User: I'm looking at a nanobody against non-structural maintenance of chromosomes element 4 from Suillus, possibly only one domain of that protein. Residues are numbered straight along each chain, not by an antibody scheme.
Target sequence: MFLCSVTQIHRIVCEEVIINLFNLVINPHSFGQSVENIYYLTFLINDGVCGMDFTEEGEPVICDSVVCLESCLDDGSRGIDNNCQQMLEFDMATWRRAIEVFNITHSVIPHRL
Starting nanobody: QVQLQESGGGLVQAGGSLRLSCAASGRTISTWNVGWFRQAPGKEREFVAAVFASGGRTYYADSVKGRFTISRDNAKNTVFLQMNSLKPEDTAVYYCAGRDPDEYYGSGYLSLYWGKGTQVTVSS
How does the starting design sit on the target?

Advisor: Everything here is computed, not measured: the structures are modelled, and each outcome is a model's estimate of how well the interface holds. Real binding is unknown.

In the starting model, the nanobody covers a mostly greasy surface with a few polar points. From CDR1, Asn33 hydrogen-bonds to the target's Asp64 and to the backbone of its Cys14, and also touches its Val66. Three framework aromatics, Phe37, Phe47 and Trp114, cover the target's Val66, Val67 and Leu69. From CDR2, Phe52 meets the target's Val17, and Tyr59 meets Ile18 and Val67. CDR3 brings Arg99, which forms a salt bridge with Asp64 and a hydrogen bond to Ser65, along with Pro101 on Cys14, Tyr105 on Phe2, Leu110 on Val49 and Leu112 on Val66. This is the first parent, the design each new mutation is compared with.

User: Start in CDR1, with asparagine 33 to leucine. Can that variant out-bind the parent?

Advisor: No, the prediction is a tie, so the parent stays. Leu33 gives up the hydrogen bonds to Asp64 and the Cys14 backbone but still lies against the target's Asp64 and Val66. Elsewhere the binder's Phe52 gains Cys14, Arg57 gains Val17 and Arg99 gains Val49. Perhaps these added contacts offset the lost polar ones.

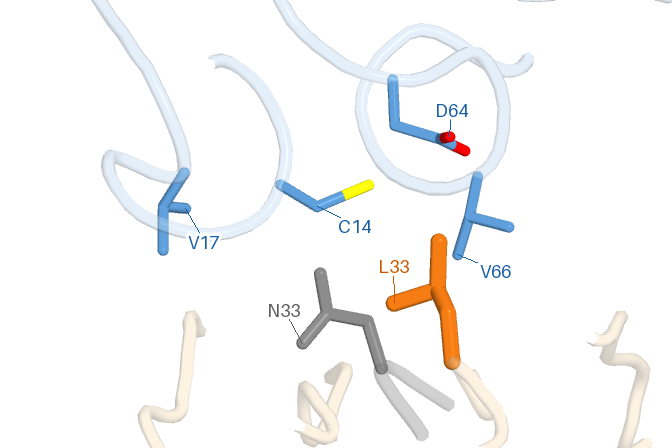
Asparagine 33 to leucine, with the old side chain in gray, the new one in orange and the target's Cys14, Val17, Asp64 and Val66 in blue. Throughout, dashed lines are the polar contacts of just the one model drawn; the text follows the consensus of the predictions, so the two can differ.

User: The next step changes two CDR3 residues together: glycine 106 to leucine and leucine 110 to phenylalanine. Is the double variant predicted to be worse at binding than the parent?

Advisor: No, it's predicted to be far better, and it becomes the parent. Residue 106 has no steady target contact as either glycine or leucine. At 110, leucine sat on the target's Val49, while phenylalanine lies against Asp47. Phe52 also gains Cys14, Asp64 and Val66, although Asn33 loses both its hydrogen bonds and Pro101 leaves Cys14. The two mutations arrived together, so the gain can't be assigned to either one.

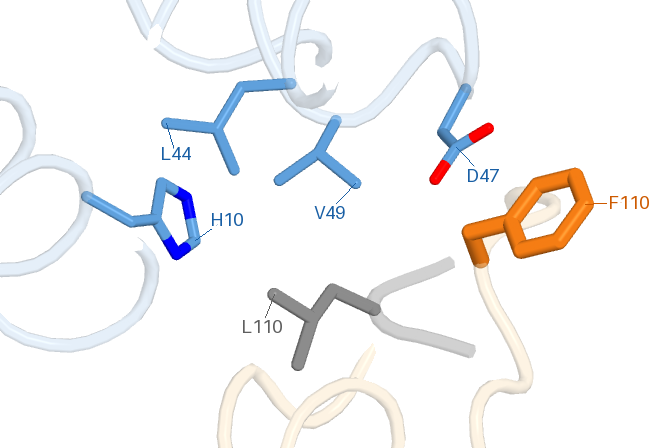
Leucine 110 to phenylalanine, shown with the target's His10, Leu44, Asp47 and Val49.

User: Say we now engineer phenylalanine 110 to arginine into the binder. Gain, loss, or no real change in binding?

Advisor: A predicted loss, so Phe110 stays. The target's Asp47 might seem to invite a positive charge, but the modelled Arg110 finds no lasting contact there. Tyr105 also loses its packing and hydrogen bond to the target's His10. A likely reason is that a charged, flexible chain can't replace the broad greasy face of phenylalanine.

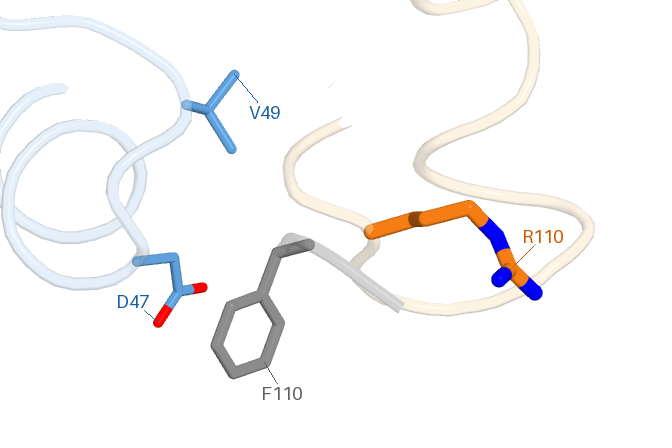
Phenylalanine 110 to arginine, shown with the target's Asp47 and Val49.

User: Next is proline 101 to valine, also in CDR3. Can it out-bind the parent?

Advisor: Yes, the model ranks it better, and Val101 is carried forward. The contacts don't really say why. Both proline and valine only graze the target's His10. Nearby, Phe110 adds Val49 to its contacts, while Tyr104 loses a hydrogen bond to Asp47.

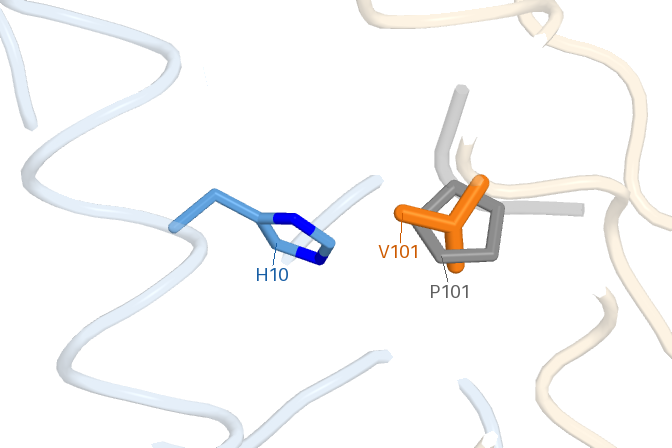
Proline 101 to valine, shown with the target's His10.

User: Now glycine 98 to methionine, near the start of CDR3. Is this variant worse at binding than the parent?

Advisor: Yes, it's predicted to be worse, and the parent keeps Gly98. Glycine lightly touches the target's Val66, whereas the much larger methionine holds no steady contact at all. Tyr105 also loses its packing on His10. The likeliest reading is that this position has little use for a long side chain.

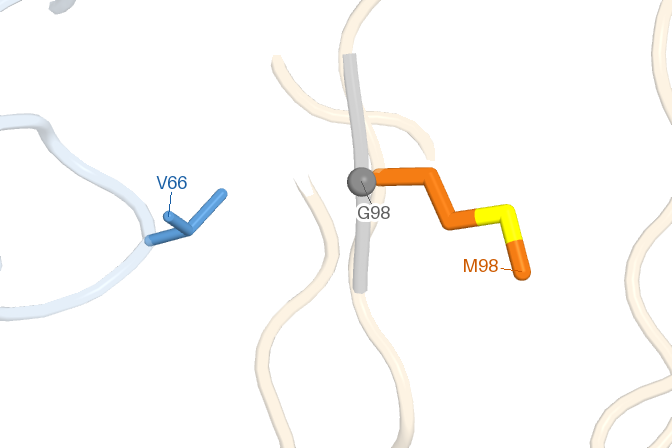
Glycine 98 to methionine, shown with the target's Val66.

User: Back to CDR1. Say we engineer asparagine 33 to histidine into the binder. Gain, loss, or no real change?

Advisor: A loss, and a large one by the prediction, so Asn33 remains. Locally the mutation looks harmless: asparagine touched Val66, and histidine touches both Val66 and Cys14. The damage shows up in its neighbours. Arg57 loses its hydrogen bond to the Cys14 backbone, and Arg99 loses Val49 and its hydrogen bond to Ser65. The bulkier ring may be disturbing them.

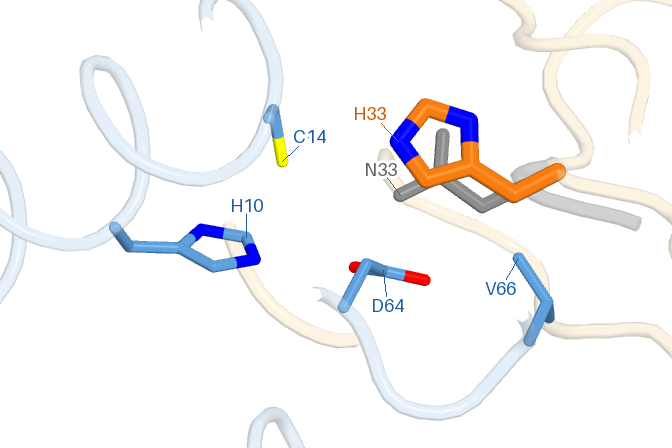
Asparagine 33 to histidine, shown with the target's His10, Cys14, Asp64 and Val66.

User: Let's try something smaller at 98, glycine to serine. Can that variant out-bind the parent?

Advisor: No, it's expected to fall short, and Gly98 stays. Serine brushes Val66 just as glycine did. Tyr104 gains packing and a hydrogen bond at the target's Asp47, but Arg99 loses Val49 and Phe110 loses Asp47. Serine's polar group probably has little to offer a greasy valine.

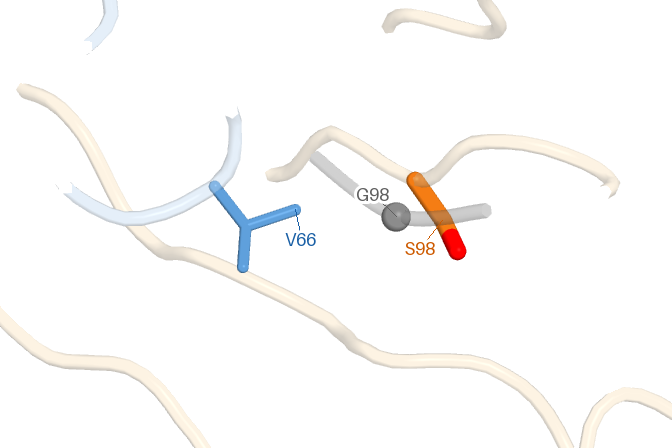
Glycine 98 to serine, shown with the target's Val66.

User: And arginine 99 to valine? Is it worse at binding than the parent?

Advisor: Yes, far worse by the prediction, so the parent keeps Arg99. In the parent, that arginine rests on Val49, forms a salt bridge with Asp64 and hydrogen-bonds to Ser65. With valine, the model can't settle on a placement for the binder, so there are no new contacts to read. The probable cause is that valine has neither the charge nor the polar group to pair with Asp64.

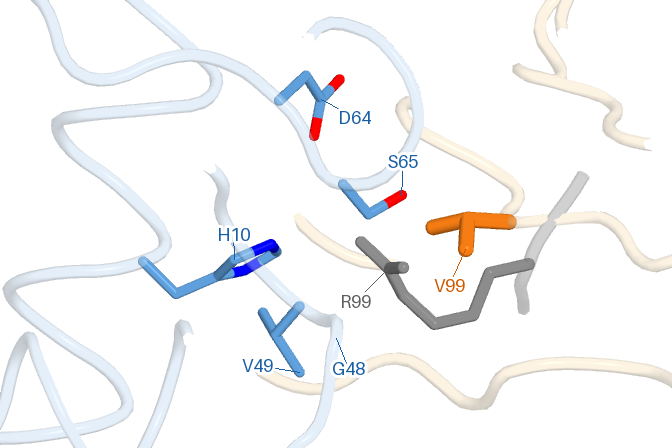
Arginine 99 to valine, shown with the target's His10, Gly48, Val49, Asp64 and Ser65.

User: Say we engineer tyrosine 105 to phenylalanine, which removes only a hydroxyl. Gain, loss, or no real change in binding?

Advisor: A predicted loss, and Tyr105 is kept. Tyrosine packs on the target's Thr7, His10 and Arg11 and hydrogen-bonds to His10. Phenylalanine keeps Thr7 and Arg11 but loses His10 altogether. Arg57 and Arg99 also drop contacts, while Tyr104 gains a hydrogen bond to Asp47. The missing hydroxyl is a plausible part of the cost, since it leaves nothing to bond with His10.

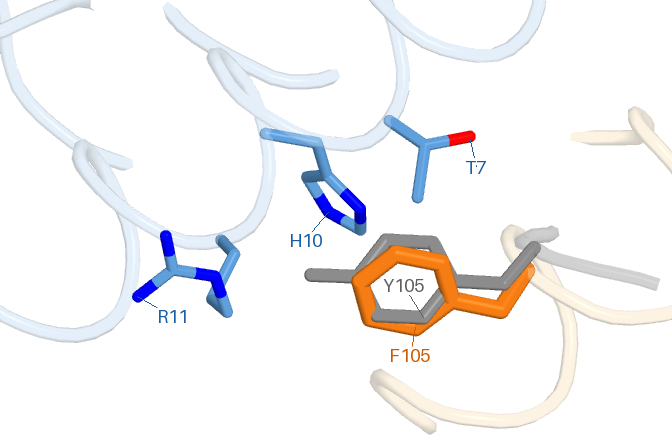
Tyrosine 105 to phenylalanine, shown with the target's Thr7, His10 and Arg11.

User: Over in CDR2, take tyrosine 59 to arginine. Can it out-bind the parent?

Advisor: No, the model places it behind, so Tyr59 stays. Arginine reaches the same three target residues as tyrosine: Val17, Ile18 and Val67. What disappears lies elsewhere, in Arg57's hydrogen bond to the Cys14 backbone and Tyr105's contacts with His10. A charged chain is presumably a poorer match than an aromatic ring for three greasy residues.

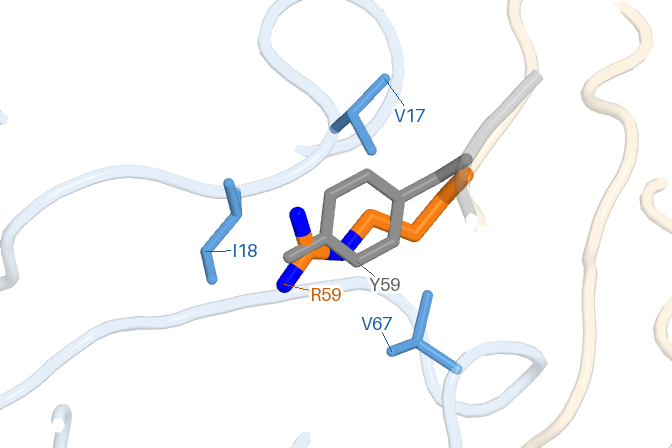
Tyrosine 59 to arginine, shown with the target's Val17, Ile18 and Val67.

User: Also in CDR2, alanine 50 to leucine. Is that variant worse at binding than the parent?

Advisor: Yes, far worse in the prediction, and Ala50 remains. Alanine just grazes the target's Val66 and Val67. One might hope that leucine would fill in more of that greasy patch, but the model no longer finds a dependable placement. Leucine may simply be too big for the space.

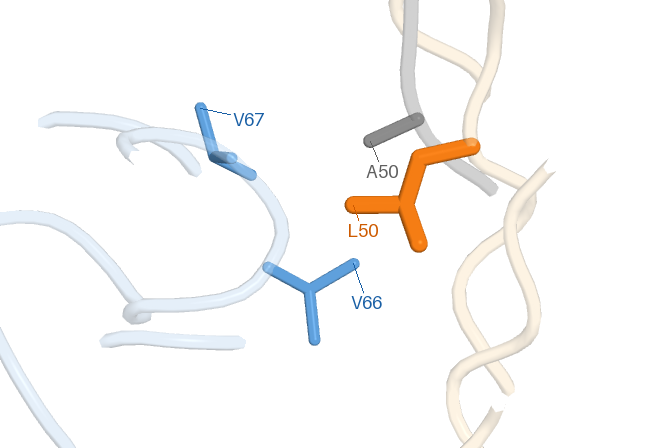
Alanine 50 to leucine, shown with the target's Val66 and Val67.

User: Return to 59, this time with a greasy replacement. Say we engineer tyrosine 59 to methionine. Gain, loss, or no real change?

Advisor: A loss again, this time predicted to be large, so the parent is unchanged. Tyrosine's packing on Val17, Ile18 and Val67 has no reliable counterpart, because the methionine model doesn't settle into a trustworthy arrangement. Since arginine also fell behind here, the aromatic ring that both replacements lack may be what matters.

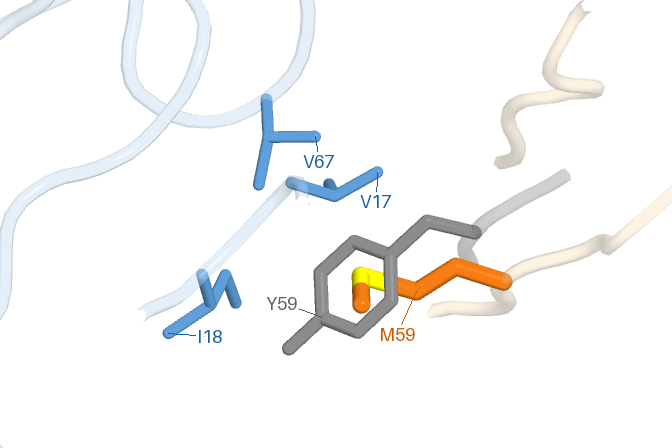
Tyrosine 59 to methionine, shown with the target's Val17, Ile18 and Val67.

User: Now leucine 112 to proline, late in CDR3. Can this one out-bind the parent?

Advisor: No, it's predicted to fall short, and Leu112 stays. Leucine lightly touches the target's Ser65, Val66 and Leu69, while proline makes no steady contact. Arg57 also loses the Cys14 backbone and Arg99 loses Val49. Proline's smaller, more rigid side chain may not cover what leucine does.

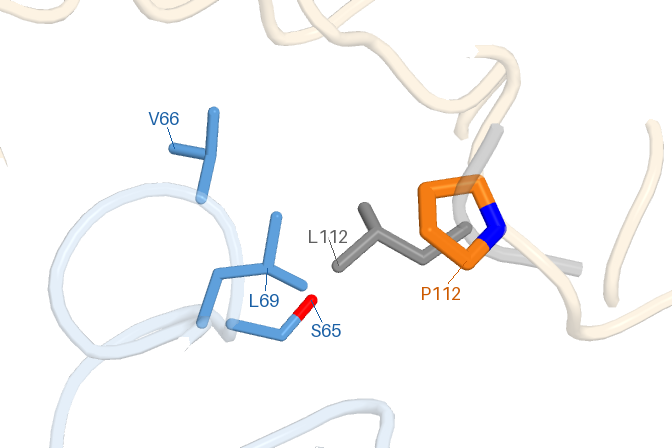
Leucine 112 to proline, shown with the target's Ser65, Val66 and Leu69.

User: What about arginine 57 to tyrosine, in CDR2? Is it worse at binding than the parent?

Advisor: Yes, worse by the prediction, so Arg57 is retained. Arginine packs on the target's Glu15 and hydrogen-bonds to the backbone of Cys14 and Glu15. Tyrosine packs on Glu15 and Val17 but makes neither hydrogen bond. The CDR3 contacts shift too, with some gained and some lost around His10. One likely cost is losing a positive charge beside the negative Glu15.

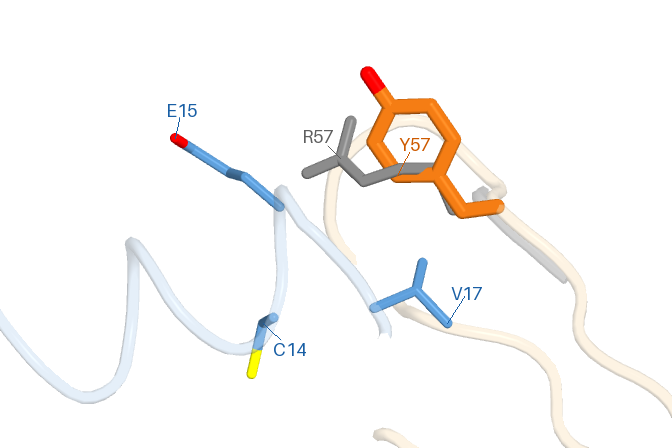
Arginine 57 to tyrosine, shown with the target's Cys14, Glu15 and Val17.

User: Once more at 98: say we engineer glycine to aspartate. Gain, loss, or no real change in binding?

Advisor: A loss, predicted to be large, and Gly98 holds its place. Glycine's light touch on Val66 gives way to a model with no settled binding arrangement. A negative charge is probably unwelcome beside that greasy valine.

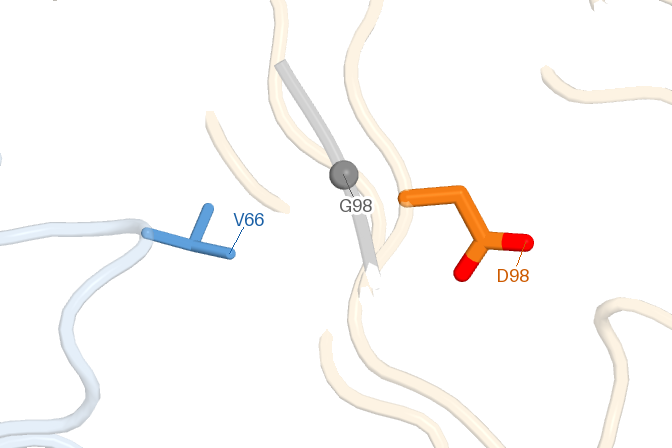
Glycine 98 to aspartate, shown with the target's Val66.

User: Position 99 again, now arginine to histidine. Can that variant out-bind the parent?

Advisor: Yes, it's predicted to be better, and His99 joins the parent. Histidine packs on Asp64 and hydrogen-bonds to it, but gives up arginine's salt bridge, the hydrogen bond to Ser65 and the contact with Val49. Phe37 gains Val67 while Phe52 loses Val66. The contact list alone doesn't explain the gain, though histidine does keep a polar link to Asp64, which valine could not.

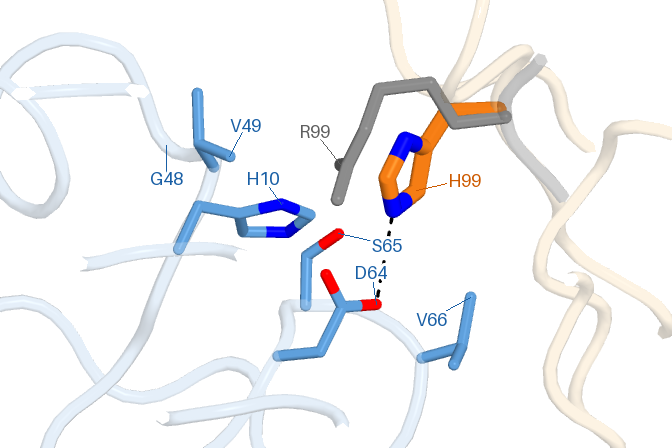
Arginine 99 to histidine, shown with the target's His10, Gly48, Val49, Asp64, Ser65 and Val66.

User: The next step pairs arginine 57 to serine with histidine 99 back to arginine. Is the double variant worse at binding than the parent?

Advisor: Yes, far worse as modelled, so neither mutation is kept. Arg99 regains its salt bridge with Asp64, along with Val49, Ser65 and a hydrogen bond to the Gly48 backbone. Ser57, though, barely meets Val17 and loses Arg57's packing and backbone hydrogen bond at Glu15. Restoring Arg99 alone would recreate the previous parent, which trailed by less than this, so the short, uncharged serine probably adds to the loss.

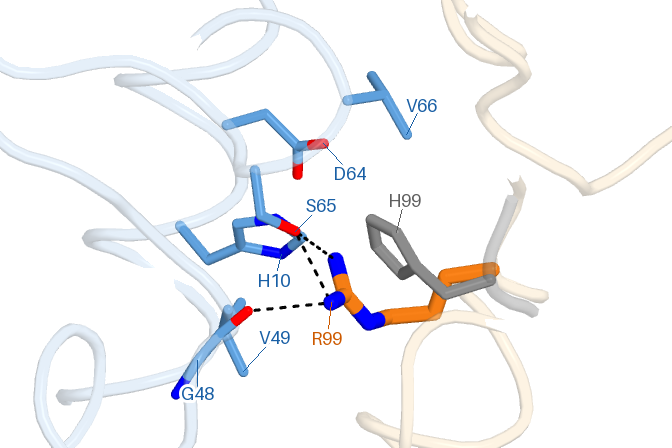
Histidine 99 to arginine, from the step that also changes arginine 57 to serine, shown with the target's His10, Gly48, Val49, Asp64, Ser65 and Val66.

User: Say we engineer phenylalanine 110 to isoleucine into the binder. Gain, loss, or no real change?

Advisor: A predicted loss, so Phe110 stays. Phenylalanine packs on the target's Gly48 and Val49; isoleucine packs on Asp47 and Val49. Tyr105 also loses a hydrogen bond to the Arg11 backbone, and Leu112 loses Ser65. Isoleucine is greasy but has no ring, so it may cover this patch less fully.

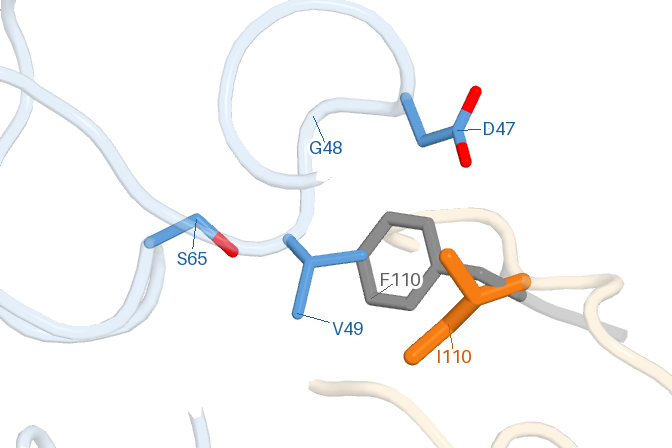
Phenylalanine 110 to isoleucine, shown with the target's Asp47, Gly48, Val49 and Ser65.

User: So which design comes out on top, and what does it carry?

Advisor: The best is the last parent, with Leu106, Phe110, Val101 and His99. It is predicted to be far better than the starting design, with a confidently modelled interface.
Final nanobody: QVQLQESGGGLVQAGGSLRLSCAASGRTISTWNVGWFRQAPGKEREFVAAVFASGGRTYYADSVKGRFTISRDNAKNTVFLQMNSLKPEDTAVYYCAGHDVDEYYLSGYFSLYWGKGTQVTVSS

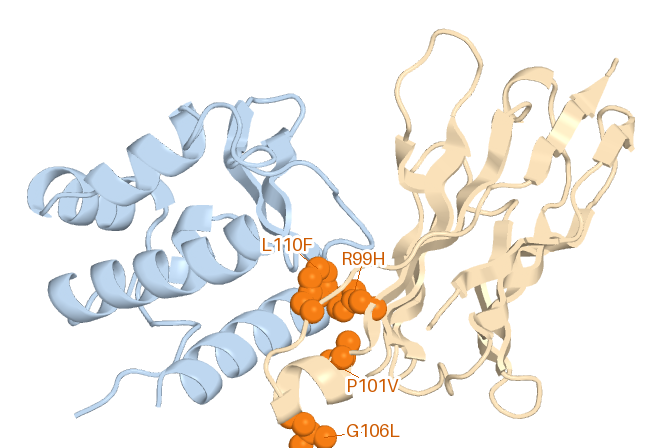
The whole final complex, with the target in pale blue, the binder in pale orange and the side chains that differ from the start as orange spheres.

User: What does this target want from a binder, then?

Advisor: The predictions favor aromatic cover over the greasy surface, with polar groups at a few chosen points. Tyr59 belongs over the target's Val17, Ile18 and Val67, where neither arginine nor methionine replaces it. Phe110 suits the stretch from Asp47 to Val49 better than arginine or isoleucine, although its original gain came together with Leu106, whose own value is untested. The framework aromatics Phe37, Phe47 and Trp114 cover Val66, Val67 and Leu69, but no mutation tests them.

For the polar points, position 99 needs a side chain that can pair with Asp64: histidine is favored over arginine, and valine does badly. Arg57 suits Glu15, where tyrosine is worse and serine probably is too. Tyr105 should keep its hydroxyl near His10.

Tight spots call for restraint. Keep glycine at 98, where methionine, serine and aspartate all lose, and alanine at 50, where leucine does. At 33, asparagine and leucine come out level, but histidine is much worse. Leucine beats proline at 112. Valine is favored at 101, for reasons the contacts leave open. Above all, avoid adding bulk or charge just because a target residue is nearby.